The target was a DUF4160 domain-containing protein from Senegalimassilia, and the sequence used may represent only one domain of it. The site lay along its last helix, the short tail after that helix and the neighbouring loops. Nothing described here was made or assayed, so every structure and every effect on binding is a computed prediction.

Target sequence: MGMTPIYFREGGLAFGWFSNESGEPAHVHVFKGKDRSTSAKFWLNEDGPELAHNKARLSDRELRIAYAHINANRYRLMARWLSQFGA

Starting design, a 77-residue minibinder: QKLSKETKKKLIKKLIKTFKKILGPFDKHLKKYRAELKKDDGSKKKKKAIAKRIEKIENNKERAKKFIKMLKKKLSQ

Predicted starting complex, target first:
Amino acid sequence: MGMTPIYFREGGLAFGWFSNESGEPAHVHVFKGKDRSTSAKFWLNEDGPELAHNKARLSDRELRIAYAHINANRYRLMARWLSQFGA
Amino acid sequence: QKLSKETKKKLIKKLIKTFKKILGPFDKHLKKYRAELKKDDGSKKKKKAIAKRIEKIENNKERAKKFIKMLKKKLSQ
Repeated sequence: MGMTPIYFREGGLAFGWFSNESGEPAHVHVFKGKDRSTSAKFWLNEDGPELAHNKARLSDRELRIAYAHINANRYRLMARWLSQFGA
Repeated sequence: QKLSKETKKKLIKKLIKTFKKILGPFDKHLKKYRAELKKDDGSKKKKKAIAKRIEKIENNKERAKKFIKMLKKKLSQ
């Protein structure tokens, strides 16, 4: 019920938000496989993504892949986050 | 994957349009909350919460404007 739809999928990873994300700085969650109960969270900084936590226990390789995809999509991700949570 | 210069410019223009569309709702919310704060008919706690909401939207509006500026710069290159 509290799960937000996945925004996009790449390389066995899914990227999106929980529906209740009020009050936090701009970010995106990364999910591995079909598990949506835990995530790795990245802040969407102007300089690029910054890992906030890795509760889903993604490997170093998976974190590097996630970073690359978030960075490549940072404008789309920021626009979506602002549209959904920015007010 | 290597995109043509024209395709890349089209994507940048689409992104600029998307960010500009975000600003309208932000301005609408700011107008509403600023008016609410002026009335001063709420509790001290409620007034503080409204002021914090205004600050959040102002910061996010500034962020959106920065992204538009960066995208316009890319478009001119």

The target helix displayed Tyr75, Met78, Ala79 and Leu82, a largely nonpolar strip leading to Gly86 and Ala87 at the end of the chain. The binder faced it with two helices. Each mutant carried one or two swaps in the binder and was compared with the baseline, the best design up to that point.

The first mutant was Leu15Ile + Lys66Gly. Leu15, on the binder's first helix, rested against target Tyr75 and Arg76, while Lys66, on the second, formed a salt bridge with target Glu46. The pair was predicted to diminish binding sharply. Isoleucine kept the leucine's partners, but glycine made no lasting contact. Both residues suit a helix less well than those they replaced, which may have mattered, though their effects could not be separated.

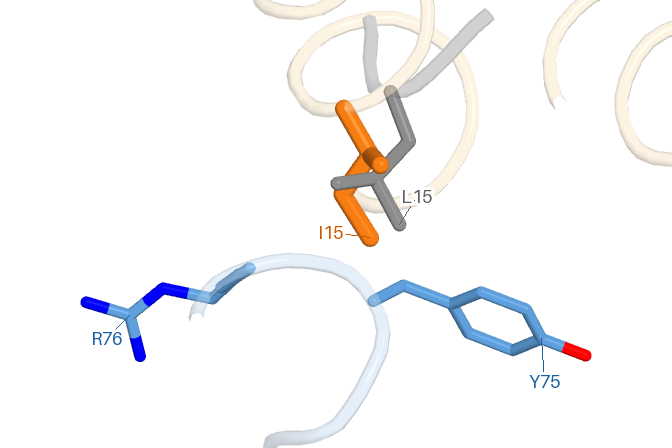
Leu15Ile beside target Tyr75 and Arg76, with the old side chain in gray, the new one in orange and target residues in blue. These views use one predicted model apiece and draw its polar contacts as dashes; the discussion ignores those that don't recur across predictions.

Phe26Gln altered a first-helix ring that lay against target Leu82, Gly86 and Ala87. The modelled interface deteriorated severely, and the binder could no longer be placed with confidence. A flexible, polar amide was probably a poor cover for this nonpolar patch.

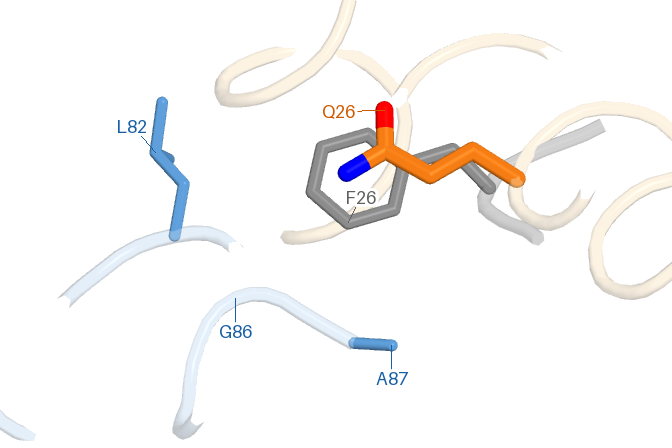
Phe26Gln overlaid on the baseline pose, with target Leu82, Gly86 and Ala87.

In Lys56Trp, the outgoing second-helix lysine had hydrogen-bonded to the backbone of target Phe85 and Ala87. The swap was predicted to boost binding and entered the baseline. Tryptophan packed against target Gly23, Glu24 and Trp81 and hydrogen-bonded to the backbone of Phe85 and Gly86, while binder Arg53 took up a bond to the Ala87 backbone. The indole probably helped by bridging loop and helix with a broad surface while still offering a hydrogen-bond donor.

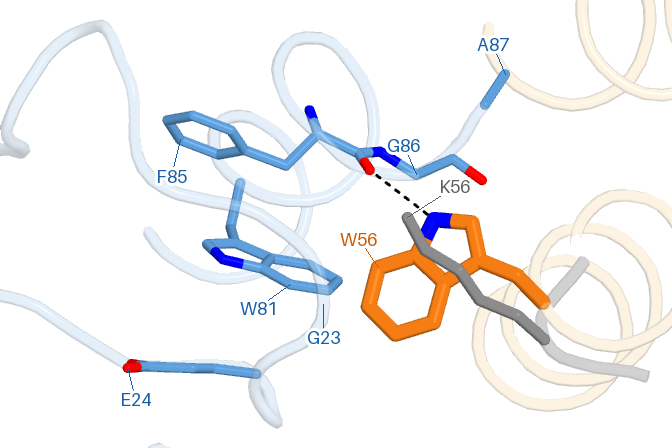
Lys56Trp with target Gly23, Glu24, Trp81, Phe85, Gly86 and Ala87.

Met70Val replaced a second-helix residue that only grazed target Glu46. It was predicted to be harmless but brought no gain, and was not retained. Valine lay against target Glu46 and Tyr75, and binder Phe67 also reached Glu46, but the Lys66 salt bridge and the Arg53 hydrogen bond disappeared. These changes may have cancelled out.

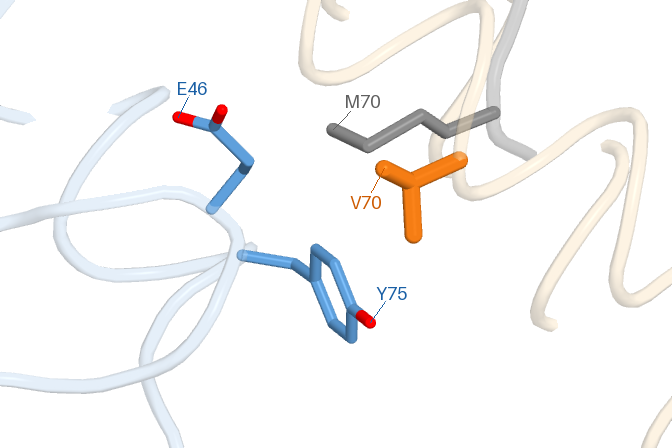
Met70Val with target Glu46 and Tyr75.

Ala35Gly concerned a first-helix position with no persistent contact with the target. Predicted binding stayed about level, and the baseline stood. Glycine made no contact either, and the helix apparently tolerated extra flexibility this far from the site.

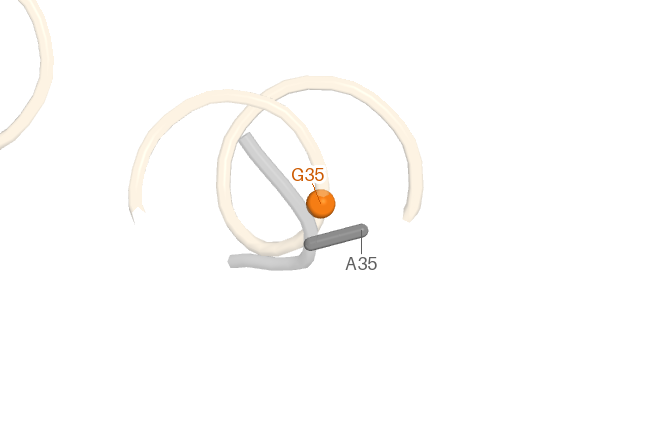
Ala35Gly, with no target residue near enough to be drawn.

Leu15Ala shortened a side chain that, in this baseline, leaned on target Tyr75. The modelled interface deteriorated. Alanine did not reach the target, and binder Lys74 lost its hold on Tyr75 as well, suggesting that the leucine's bulk helped seat both helices around the ring.

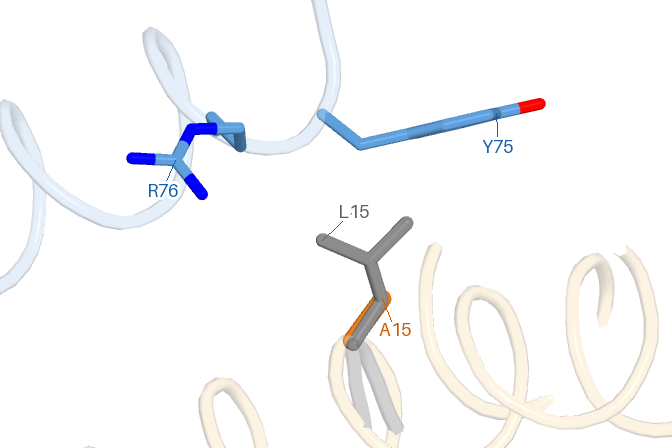
Leu15Ala with target Tyr75 and Arg76.

Ile22Tyr + Arg63Trp placed an aromatic residue on each helix. Ile22 had touched target Ala79, Leu82 and Ser83, and Arg63 had lain along target Met78. The combination was predicted to be very harmful and yielded no reliable bound arrangement. Crowding against the target helix was a plausible cause, but either swap could have been responsible.

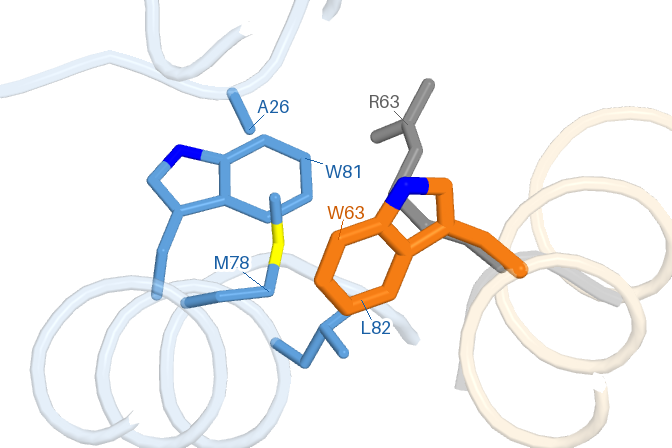
Arg63Trp overlaid on the baseline pose, with target Ala26, Met78, Trp81 and Leu82.

Phe19Ile + Asn60Leu changed two well-connected positions. Phe19, on the first helix, spanned target Tyr75, Met78, Ala79 and Leu82; Asn60, on the second, contacted target Trp81, Leu82 and Gly86 and hydrogen-bonded to the Gly86 backbone. Predicted binding diminished greatly, and the binder's placement became uncertain. Isoleucine covers less surface than phenylalanine and leucine's side chain cannot hydrogen-bond, so either loss, or both, might explain the result.

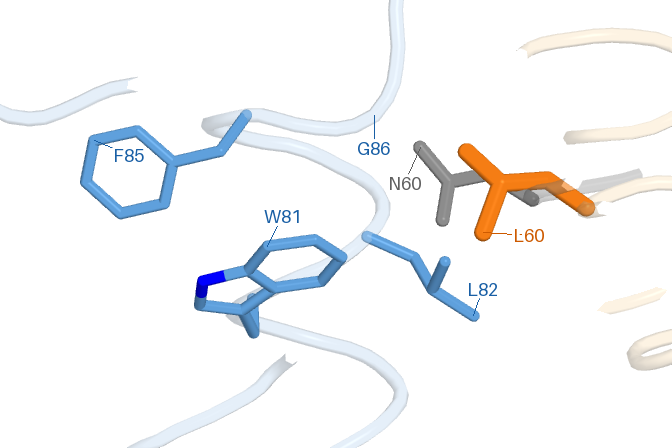
Asn60Leu overlaid on the baseline pose, with target Trp81, Leu82, Phe85 and Gly86.

Leu71Glu put a charge on the second helix where leucine had packed against target Tyr75. This was predicted to be severely harmful, with no dependable model of the complex. Partly burying a carboxylate beside the ring would probably have been costly.

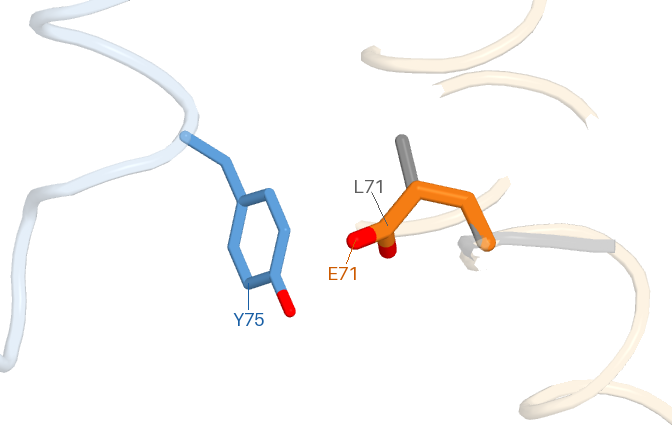
Leu71Glu overlaid on the baseline pose, with target Tyr75.

Leu71Met exchanged that same leucine against target Tyr75 for another nonpolar residue. Here too the modelled interface deteriorated drastically, and no convincing pose emerged. Charge alone therefore could not account for the position's sensitivity. Leucine's branched shape may have been needed, either against the tyrosine or between the binder's own helices.

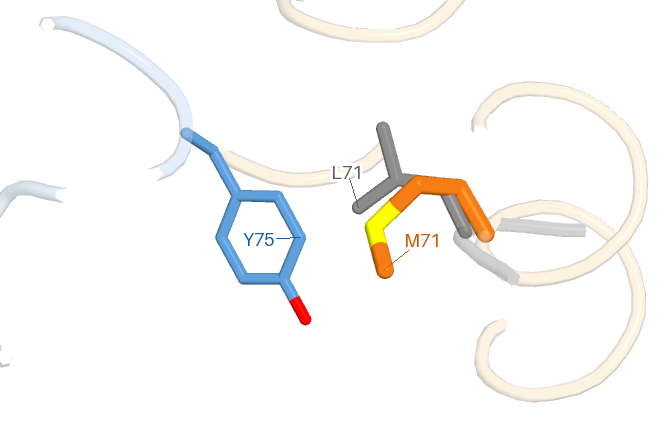
Leu71Met overlaid on the baseline pose, with target Tyr75.

Phe67Trp enlarged a second-helix ring that sat on target Tyr75 and Met78. The modelled interface improved, and this mutant became the baseline. Tryptophan kept those partners and extended to target Asn45 and Arg74, while binder Met70 settled against Tyr75. The wider coverage seemingly outweighed the loss of the hydrogen bond from binder Trp56 to target Gly86.

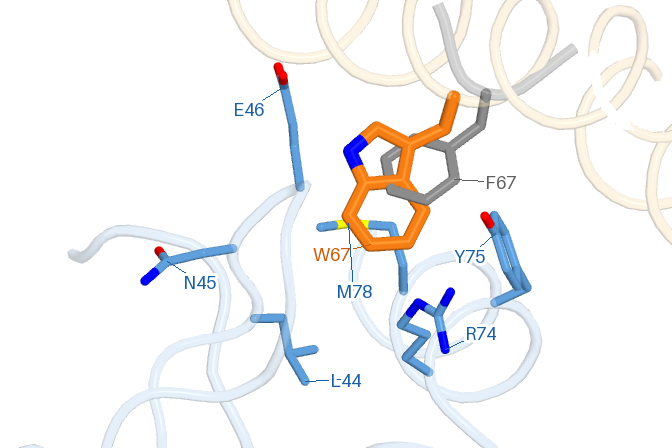
Phe67Trp with target Leu44, Asn45, Glu46, Arg74, Tyr75 and Met78.

Arg53Phe removed the second-helix arginine that hydrogen-bonded to the backbone of target Ala87. It was predicted to diminish binding strongly. Phenylalanine merely brushed target Ser22, and contacts around the tail shifted. Binder Phe26 traded target Gly86 and Ala87 for Phe85, binder Pro25 met Gly86, and binder Trp56 moved its backbone bond from Phe85 to Glu24. Since Met70Val had shed the Arg53 bond at no evident cost, this wider rearrangement was the likelier cause.

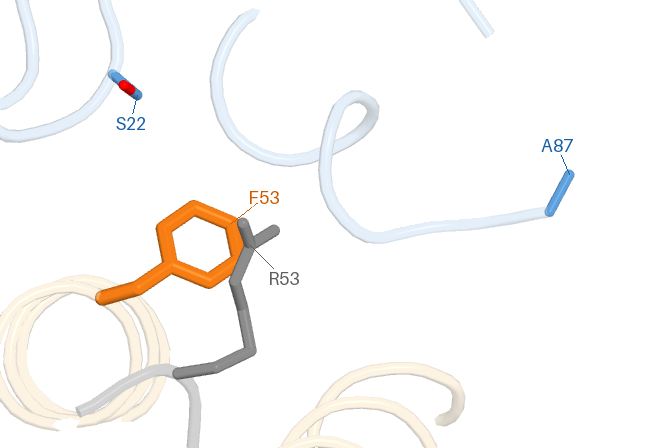
Arg53Phe with target Ser22 and Ala87.

Asn60His substituted a ring for the amide that nestled among target Trp81, Leu82 and Gly86 and bonded to the Gly86 backbone. The modelled interface deteriorated badly. Histidine kept the packing but not the hydrogen bond, and binder Trp56 and Ile57 lost their links to target Phe85 and Ala87, respectively. The spot appeared to need a compact donor with asparagine's geometry.

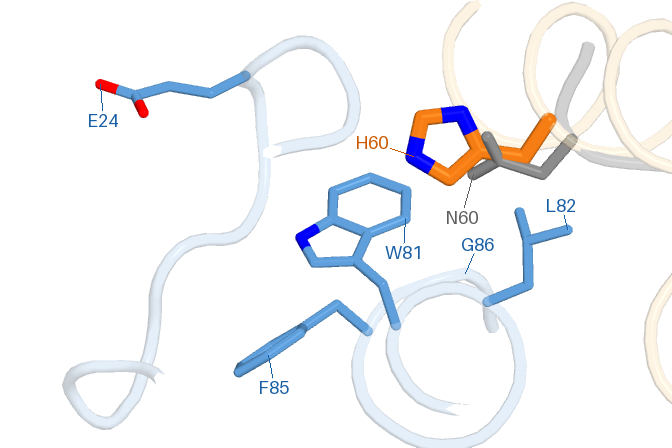
Asn60His with target Glu24, Trp81, Leu82, Phe85 and Gly86.

Arg63Leu + Lys74Glu replaced two basic residues of the second helix, which had packed against target Met78 and Tyr75, respectively. Together the swaps were predicted to be helpful, and both were carried forward. Leu63 stayed on Met78, while binder Glu74 added a hydrogen bond to Tyr75 and a salt bridge to target Arg74. A more hydrophobic partner for the methionine and a better charge match near the arginine were both reasonable explanations, but neither was isolated.

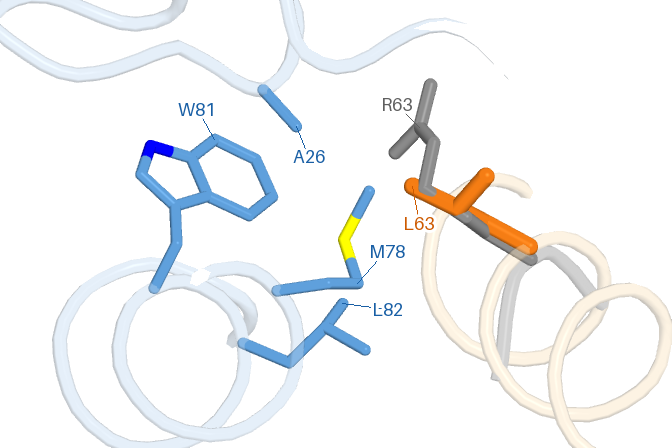
Arg63Leu with target Ala26, Met78, Trp81 and Leu82.

Trp56Lys + Trp67Phe restored two starting residues. Trp56 had been touching target Gly23, Glu24, Trp81 and the Phe85 backbone, and Trp67 target Arg74, Tyr75 and Met78. The reversal was predicted to diminish binding. Lysine bonded to the Phe85 and Ala87 backbone and touched Gly86 but left the loop and Trp81, while phenylalanine exchanged Arg74 for Glu46. This agreed with the earlier single swaps, though it did not show each tryptophan's share.

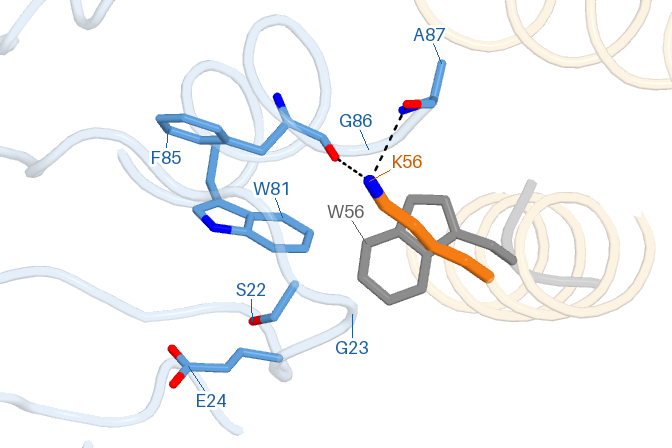
Trp56Lys with target Ser22, Gly23, Glu24, Trp81, Phe85, Gly86 and Ala87.

Glu74Leu took away the binder carboxylate that paired with target Arg74 and hydrogen-bonded to Tyr75. The modelled interface was essentially unchanged, so the glutamate stayed. Leucine kept only the packing on Tyr75, implying that the polar bonds were dispensable or that nonpolar contact compensated. The earlier paired gain may thus have come from Leu63, or simply from removing a lysine near the target's arginine.

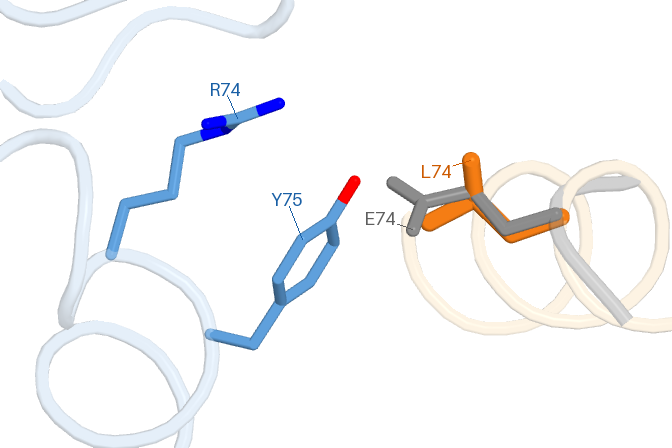
Glu74Leu with target Arg74 and Tyr75.

The best design overall was therefore Lys56Trp + Arg63Leu + Phe67Trp + Lys74Glu. It had a confidently modelled interface and was predicted to bind far better than the starting design.

Final design: QKLSKETKKKLIKKLIKTFKKILGPFDKHLKKYRAELKKDDGSKKKKKAIAKRIEWIENNKELAKKWIKMLKKELSQ

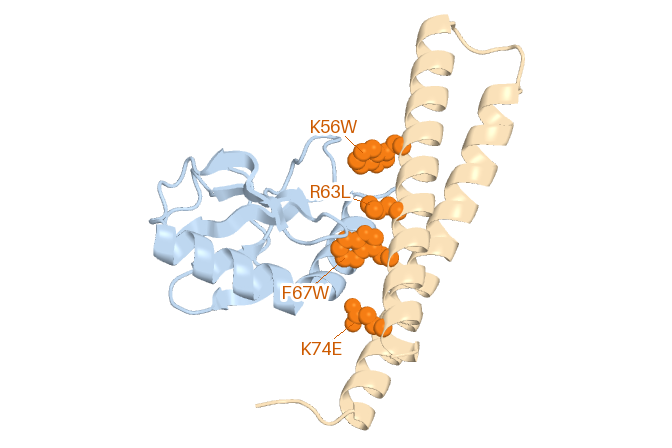
The final complex, with the target in pale blue, the binder in pale orange and the side chains that differ from the start as orange spheres.

Taken together, the predictions favored a binder that covered the target's nonpolar helical strip closely and fastened its tail with hydrogen bonds. Target Tyr75 was best met by leucines at binder positions 15 and 71, and Leu82 and the tail by phenylalanine at 26. Binder Phe19, Ile22 and Leu63 completed the nonpolar face, although those positions were only varied in pairs. Tryptophan was favored at 56 and 67, where it could reach additional target surface, and the backbone of the tail was best served by asparagine at 60 and arginine at 53. Position 74 accepted glutamate or leucine, and positions 35 and 70 tolerated the swaps tried. The predictions argued against shrinking Leu15, making position 26 polar, disturbing Leu71 even conservatively, and putting rings in place of the hydrogen-bond donors at 53 and 60.